# Fitting a nanobody to the helix and strand edge of a PepSY domain

This site on a PepSY domain-containing protein from Chloroflexota poses a mixed chemical problem. A helix, a loop and a strand edge lie together, so a binder has to cover nonpolar patches while accommodating charged side chains and backbone groups that would otherwise bond to water.

Target sequence: MSDEIKTAEKATVIAHSFIKKYRSFARPVKAIREDDAWLVDIDVGPLAAKIAKVKIDAKTGDILEYTIPA

Starting nanobody (VHH) sequence: EVQLVESGGGVVQPGGSLRLSCAASGSTISNNYLYWYRQAAGIERELIATIDHDGDTYYVDSVKGRFTISRDNSENTMYLQMNSLRAEDTGLYYCAAVGFRGGYALDYWGQGTLVTVSS

The two are predicted to dock like this:
Amino acid sequence: MSDEIKTAEKATVIAHSFIKKYRSFARPVKAIREDDAWLVDIDVGPLAAKIAKVKIDAKTGDILEYTIPA
Amino acid sequence: EVQLVESGGGVVQPGGSLRLSCAASGSTISNNYLYWYRQAAGIERELIATIDHDGDTYYVDSVKGRFTISRDNSENTMYLQMNSLRAEDTGLYYCAAVGFRGGYALDYWGQGTLVTVSS
Repeated sequence: MSDEIKTAEKATVIAHSFIKKYRSFARPVKAIREDDAWLVDIDVGPLAAKIAKVKIDAKTGDILEYTIPA
Repeated sequence: EVQLVESGGGVVQPGGSLRLSCAASGSTISNNYLYWYRQAAGIERELIATIDHDGDTYYVDSVKGRFTISRDNSENTMYLQMNSLRAEDTGLYYCAAVGFRGGYALDYWGQGTLVTVSS
């Protein structure tokens, strides 16, 4: 079945897998659907919270944009 | 919805080993992000180890090389193998899992299992 990304869980898996390429620690915080995109926040700082943000195309799963804090 | 129960805590001498278990019910853990935290008296709860749905792990420096997180999806259980235990490892050990409600991550916590490392 050809699948749009329909759940926060699936969007989080995609975002988390992407963030792992850059950071060893990655803990999901939230995933919100906005139109045809998922906006996913991932905590990447094990000591103090540092929030990476990932925007995912809900139809394709492609990473549209992201920021990872220093 | 996930319910978590820790077990395996106890009293050990420095240099000893313990294996903690975190049994999950109400949902499978195969798609979850799983964590071990610990809390010593008077201190905030601290992260010690994580395992993601792909099996990738992370450890804080204070336990790296001594602790091993793992899971067995067929038993719906996560483990923490603790070796070369030290006095500073004493505390309540909690397992946690992440679920979602309304797009927000919710941590599900167990009640804790006590580990005491003393001579």

The structures and binding outcomes here are all predictions, with no experimental measurements behind them. Residues are numbered sequentially along each chain, not by an antibody convention.

At the start, the binder's CDR3 runs along the strand edge, where G103 and A105 form backbone hydrogen bonds with target A31 and V29, and D107 pairs with target R27. In CDR1, Y33 lies against target T12, H16 and P28, while Y58 in CDR2 covers the target's loop residues S24, F25 and P46. Each design is made from, and compared with, the best so far, the incumbent. Edits are always to the binder.

## Design 1: N31S, D52F and F100I

With N31S, D52F and F100I, predicted binding is much stronger. In CDR2, the aspartate touches only target H16, whereas phenylalanine also reaches K20, plausibly giving both the imidazole and the lysine's methylenes a broad surface to rest on. In CDR3, isoleucine keeps target A8 and T12 and trades K30 for E9. The CDR1 serine gives up a glancing contact with target E9.

Binder Y33 and Y35 also gain hydrogen bonds to the backbone of target V13 and A26, respectively. The credit cannot be divided here, and all three edits pass into the new incumbent.

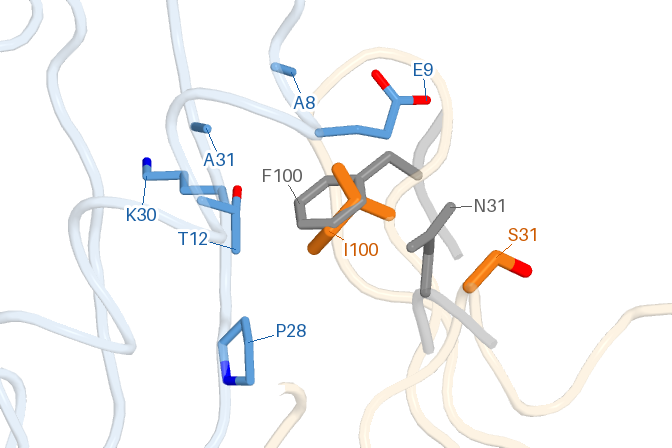
F100I and N31S near target A8, E9, T12 and K30, with old side chains gray, new ones orange and target residues blue. In every panel, a dashed line is a polar contact in that particular model; the text counts only contacts that most of the models share.

## Design 2: F52D, Y58N and Y104F

The combination of F52D, Y58N and Y104F is strongly disfavored by the calculation. In the incumbent, F52 meets target H16 and K20, Y58 meets target S24, and Y104 in CDR3 lies on target K30 and I32. The variant has no reliable placement. Losing two CDR2 rings seems more drastic than losing a hydroxyl, but that is only a chemical guess.

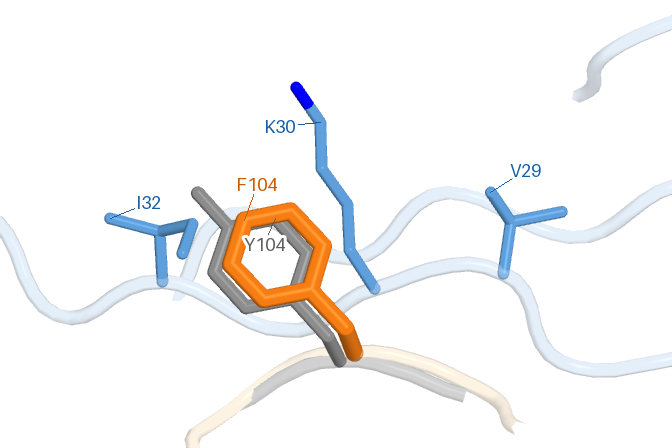
Y104F beside target V29, K30 and I32.

## Design 3: Y35S, F52V and D56S

Computed binding goes down sharply with Y35S, F52V and D56S. Together they remove the CDR1 tyrosine lying along target F25, A26 and R27, the ring on target H16 and K20, and a CDR2 salt bridge to that lysine. No convincing complex emerges, perhaps because the smaller replacements cannot reach those partners.

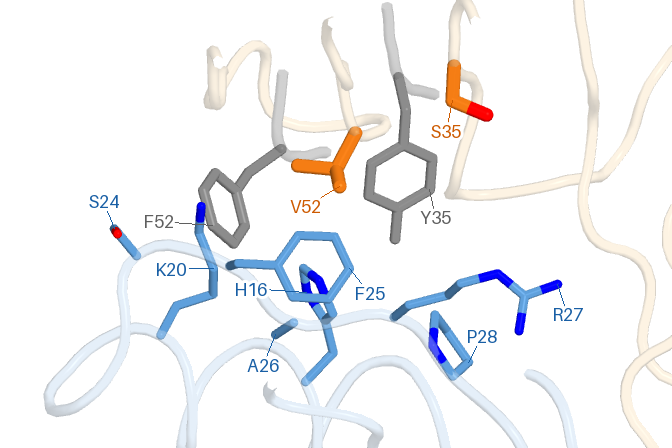
Y35S and F52V with target H16, K20, F25, A26 and R27.

## Design 4: Y33W and G103Q

Y33W with G103Q comes out far behind in the prediction. Tryptophan still covers target T12, H16 and P28, and hydrogen-bonds to H16 instead of the V13 backbone. Glutamine retains the backbone bond to target A31 and touches I32. However, binder Y104 loses that same isoleucine, and framework Y37 loses its hydrogen bond to target R27. The added bulk may be displacing neighbors.

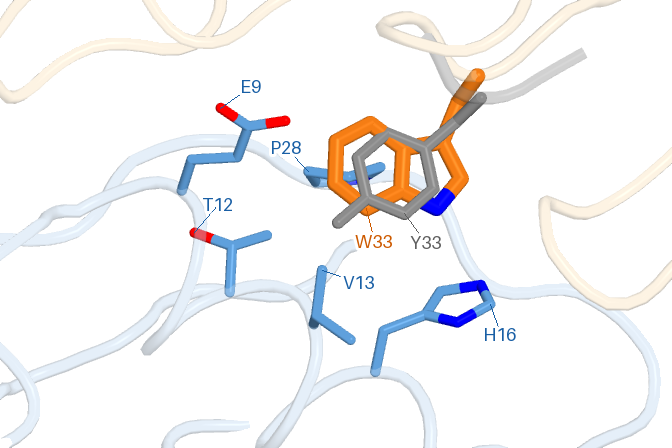
Y33W among target T12, V13, H16 and P28.

## Design 5: F52D and Y58N

F52D and Y58N, now with Y104 intact, make predicted binding much weaker. The aspartate only grazes target H16, and the asparagine hardly reaches target K20 and S24. Binder D54 and D56 both lose their salt bridges to target K20, and binder Y33 loses its hydrogen bond, suggesting that the disturbance spreads beyond the edited side chains.

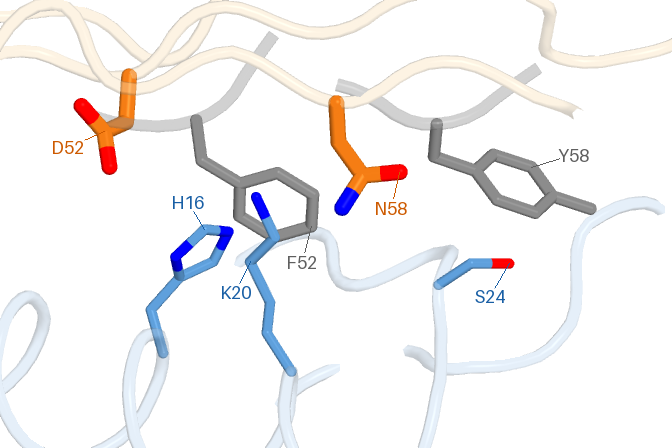
Y58N and F52D near target H16, K20 and S24.

## Design 6: Y33R, V98L and Y104H

The design carrying Y33R, V98L and Y104H underperforms badly in silico. Its placement is uncertain, so only the old contacts offer clues. Arginine brings charge to the patch at target T12, H16 and P28, leucine enlarges a CDR3 contact with target R27, and histidine offers less nonpolar surface to target K30 and I32. Any of these could contribute.

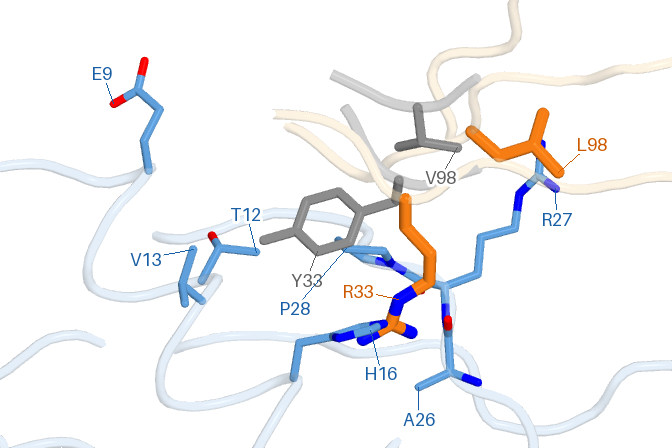
Y33R and V98L laid onto the incumbent's pose, near target T12, H16, R27 and P28.

## Design 7: N32Y

N32Y is favored by the calculation. Neither asparagine nor tyrosine at this CDR1 position holds a persistent contact with the target, although binder Y58 regains target F25 and P46 elsewhere. An effect on loop shape is possible, but the contacts do not directly explain the gain. Y32 is carried forward in the new incumbent.

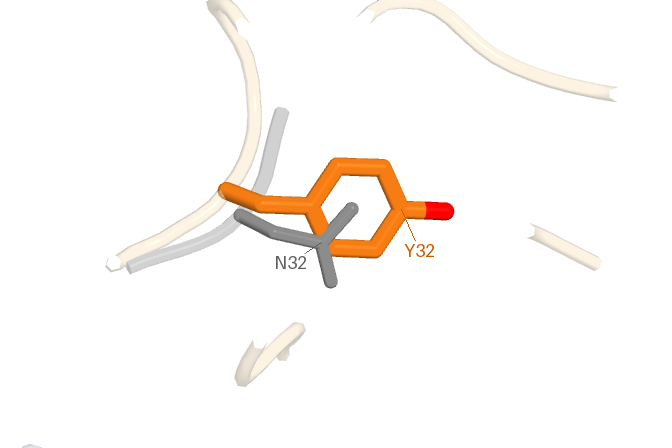
N32Y, with no target residue close enough to be drawn.

## Design 8: Y58I

Y58I sends computed binding steeply down. The tyrosine spans target S24, F25 and P46, and with isoleucine the binder finds no dependable position. Hydrophobicity alone is apparently insufficient, and a chain that branches next to the backbone may sit poorly against these loops.

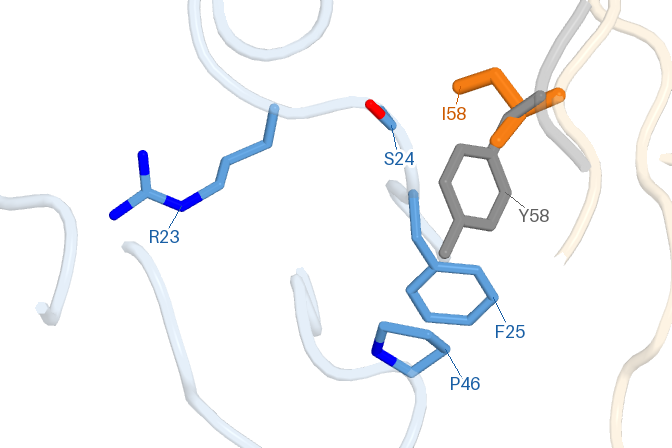
Y58I beside target S24, F25 and P46.

## Design 9: V98E

Predicted binding is far weaker with V98E. Valine rests against target R27, so glutamate might seem to offer a salt bridge, yet no well-defined complex results. That arginine already pairs with binder D107, and another carboxylate may pay for shedding water without gaining a good partner.

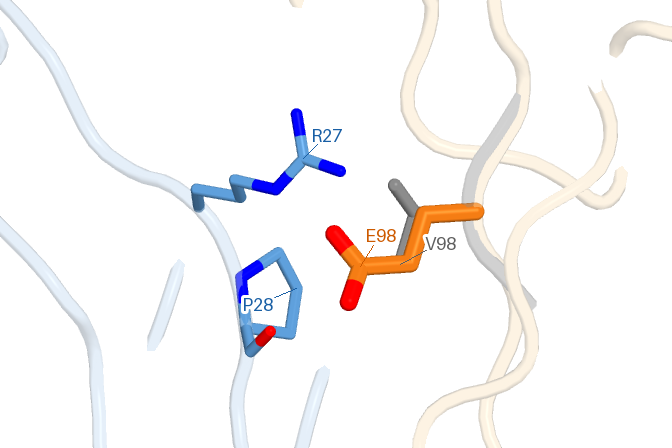
V98E laid onto the incumbent's pose, beside target R27 and P28.

## Design 10: Y35W

Y35W falls far behind in the prediction. Tyrosine fits against target F25 and R27 while hydrogen-bonding to the A26 backbone. The variant cannot be placed with confidence, but an indole is larger and carries its donor elsewhere, so it probably cannot reproduce both interactions.

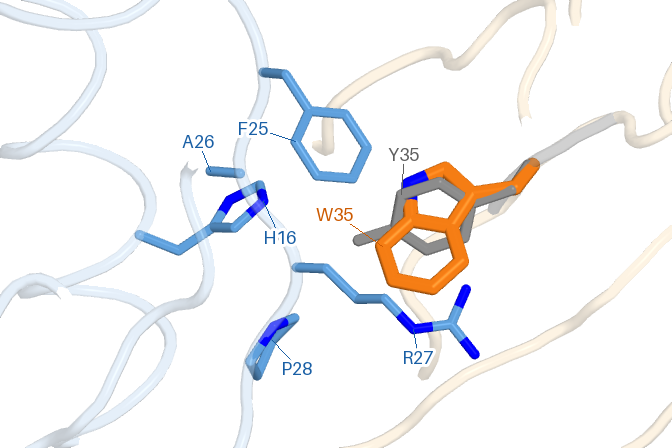
Y35W laid onto the incumbent's pose, near target F25, A26 and R27.

## Design 11: Y58D and V98T

The calculation heavily disfavors Y58D with V98T. A short acid replaces the ring on target S24, F25 and P46, and a hydroxyl replaces a methyl beside target R27. Both make packing surfaces more polar, but without a trustworthy complex or separate edits, neither can be singled out.

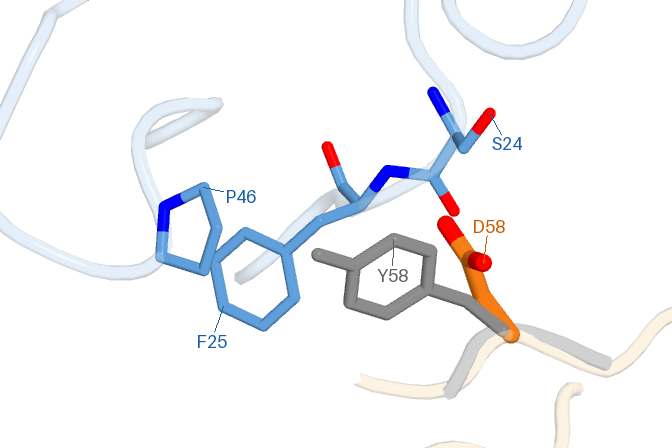
Y58D laid onto the incumbent's pose, near target S24, F25 and P46.

## Design 12: A105Y

A105Y underperforms by a wide margin in silico. This CDR3 alanine nestles against target V29 while their backbones hydrogen-bond. Such close pairing probably leaves little room for a phenol ring, though the variant gives no settled arrangement in which to check.

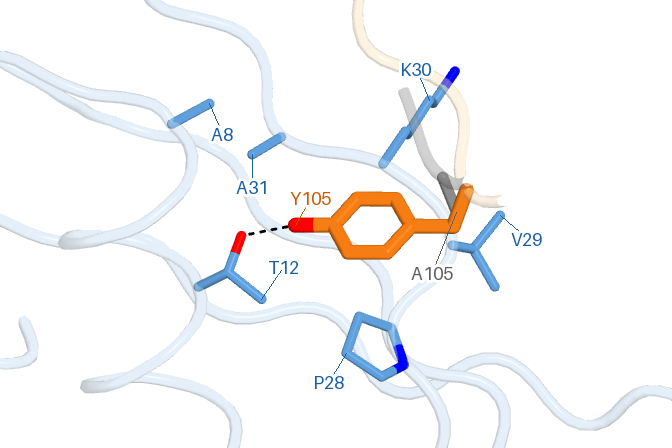
A105Y near target T12, P28, V29 and K30.

## Design 13: F52D

F52D alone makes predicted binding much weaker. Aspartate still touches target H16, and binder T50 picks up target F25, but target K20 loses its packing against positions 52 and 56 and its salt bridges to binder D54 and D56.

This reversal isolates one edit from design 1 and supports a substantial role for F52. The likely explanation is that the ring holds the flexible lysine where the neighboring acids can reach its charged tip, which an additional acid fails to do.

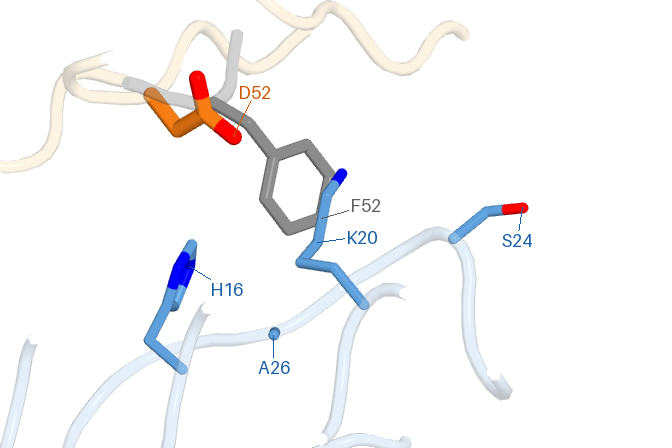
F52D beside target H16 and K20.

## Design 14: Y35H, D56T and G103K

With Y35H, D56T and G103K, computed binding drops a long way, and the docking is unresolved. Histidine may be too short to reach the backbone of target A26, threonine cannot keep the salt bridge to target K20, and lysine adds bulk and charge where glycine pairs with target A31, next to K30.

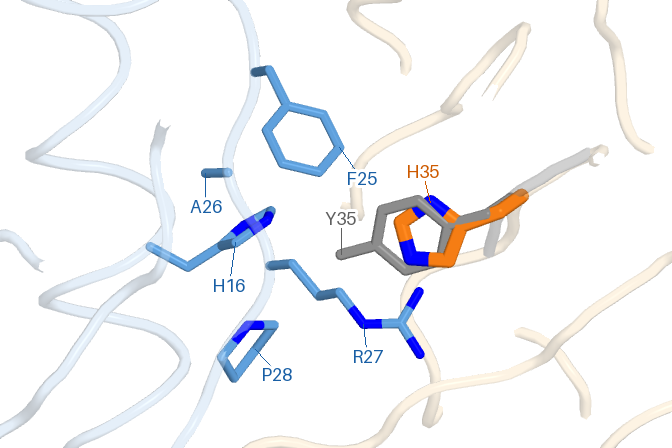
Y35H laid onto the incumbent's pose, near target F25, A26 and R27.

## Design 15: H53D, G103I and Y104M

H53D, G103I and Y104M together finish far behind in the prediction. H53 in CDR2 only brushes target V13, whereas the CDR3 pair bonds to target A31 and covers K30 and I32. Disruption along the strand is therefore plausible, but no credible complex is available to confirm it.

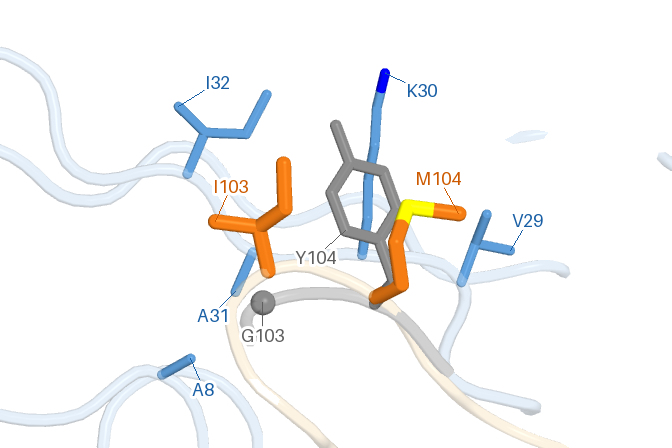
G103I and Y104M along target V29, K30, A31 and I32.

## Design 16: V98L and A105V

V98L with A105V is strongly disfavored by the calculation. Both edits preserve nonpolar character while enlarging side chains that touch target R27 and V29, respectively. The binder no longer has a clear orientation, which suggests that at least one of these CDR3 positions has little spare room.

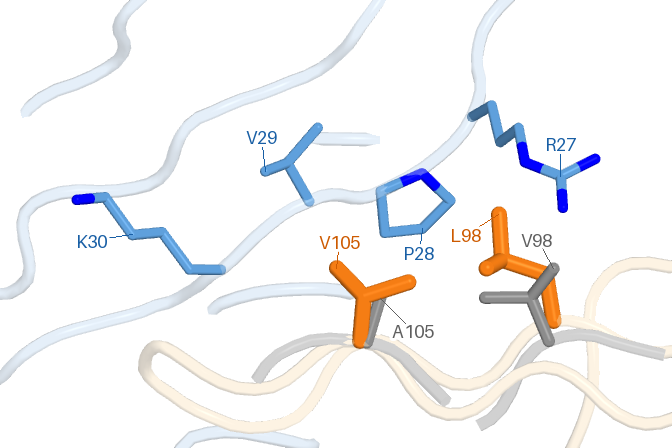
A105V and V98L laid onto the incumbent's pose, along target R27, P28 and V29.

## Design 17: Y33S

Y33S greatly weakens predicted binding. Tyrosine bridges target T12 and H16 on the helix to P28 on the strand, and bonds to the V13 backbone. Serine keeps a hydroxyl but has neither the reach nor the surface, a likely reason that no secure fit is found.

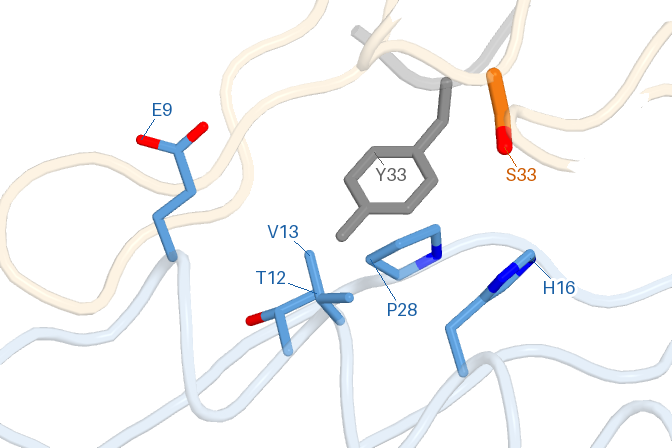
Y33S among target T12, V13, H16 and P28.

## Design 18: Y33F and Y58S

Y33F with Y58S comes out ahead in the prediction. Phenylalanine keeps target T12, H16 and P28, and replaces the hydrogen bond to V13 with packing, so the hydroxyl is dispensable in this setting. Serine gives up target P46 but stays against S24 and F25 and hydrogen-bonds to the S24 backbone, which an isoleucine side chain cannot do.

Target F25 loses binder Y35 and gains T50 and framework V60, while binder V98 reaches target P28. Either edit could drive the improvement, and both enter the new incumbent.

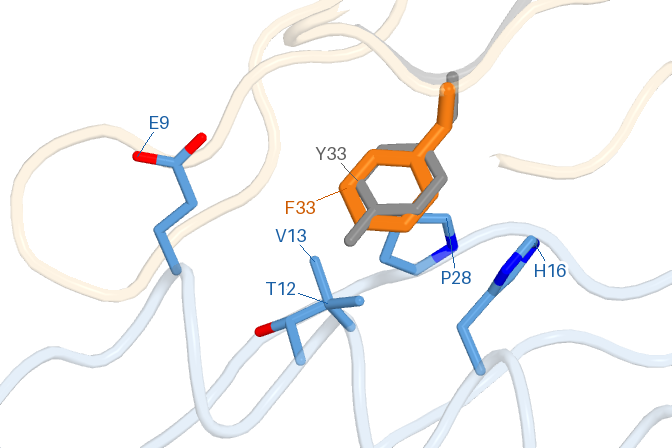
Y33F among target T12, V13, H16 and P28.

## Design 19: F33T, F52Q and D54Q

Computed binding goes far down with F33T, F52Q and D54Q. These edits remove both rings flanking target H16 and neutralize an acid paired with target K20. The resulting geometry is uncertain, but losing so much of the hold on the helix is a reasonable explanation. The incumbent stands.

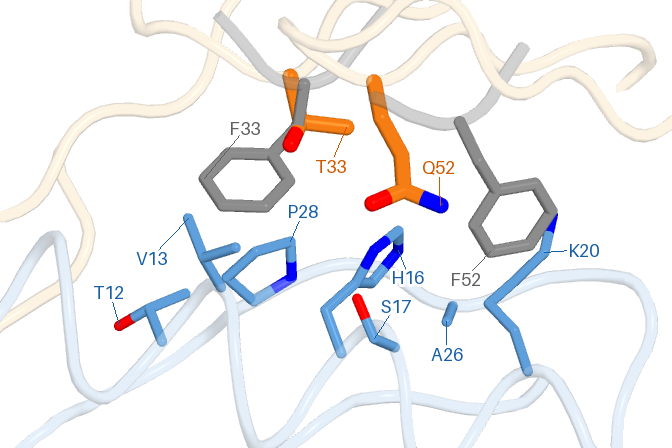
F33T and F52Q near target T12, V13, H16, K20 and P28.

## The accumulated edits: N31S, N32Y, Y33F, D52F, Y58S and F100I

Design 18 is the best overall, with much stronger predicted binding than the start and a confidently modelled interface.

Final sequence: EVQLVESGGGVVQPGGSLRLSCAASGSTISSYFLYWYRQAAGIERELIATIFHDGDTSYVDSVKGRFTISRDNSENTMYLQMNSLRAEDTGLYYCAAVGIRGGYALDYWGQGTLVTVSS

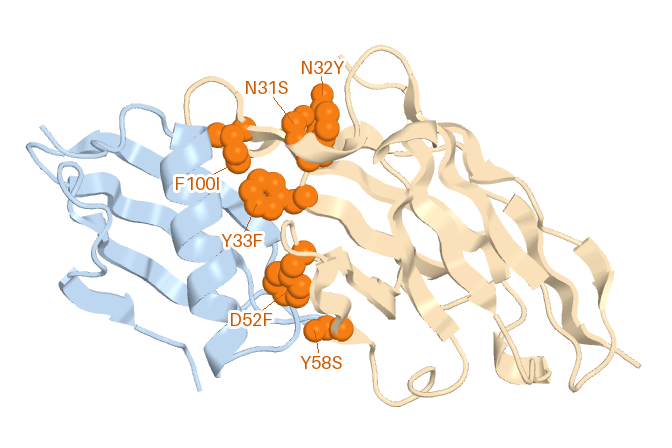
The whole final complex, with the target pale blue, the binder pale orange and side chains that differ from the start as orange spheres.

## What this target wants from a binder

Against the helix, the predictions favor six-membered aromatic rings at binder positions 33 and 52, with acids at 54 and 56 meeting target K20. Serine at 33 and aspartate at 52 are each costly alone.

Along the strand, they favor keeping compact V98, G103 and A105, which preserve close packing and backbone pairing, with Y104 covering target K30 and I32. Binder Y37 and D107 supply polar partners for target R27. Glutamate at 98 and tyrosine at 105 are best avoided, while the evidence against other changes here comes only from combined edits.

At the target's loop, they favor tyrosine at binder position 35 over the bulkier tryptophan, with binder L47, T50 and V60 around target F25. Position 58 can offer a broad tyrosine or, alongside F33, a small hydrogen-bonding serine, but isoleucine is disfavored. Throughout, the calculation prefers side chains that fit the available surface, and simply placing an acid near a basic target residue is no substitute for that fit.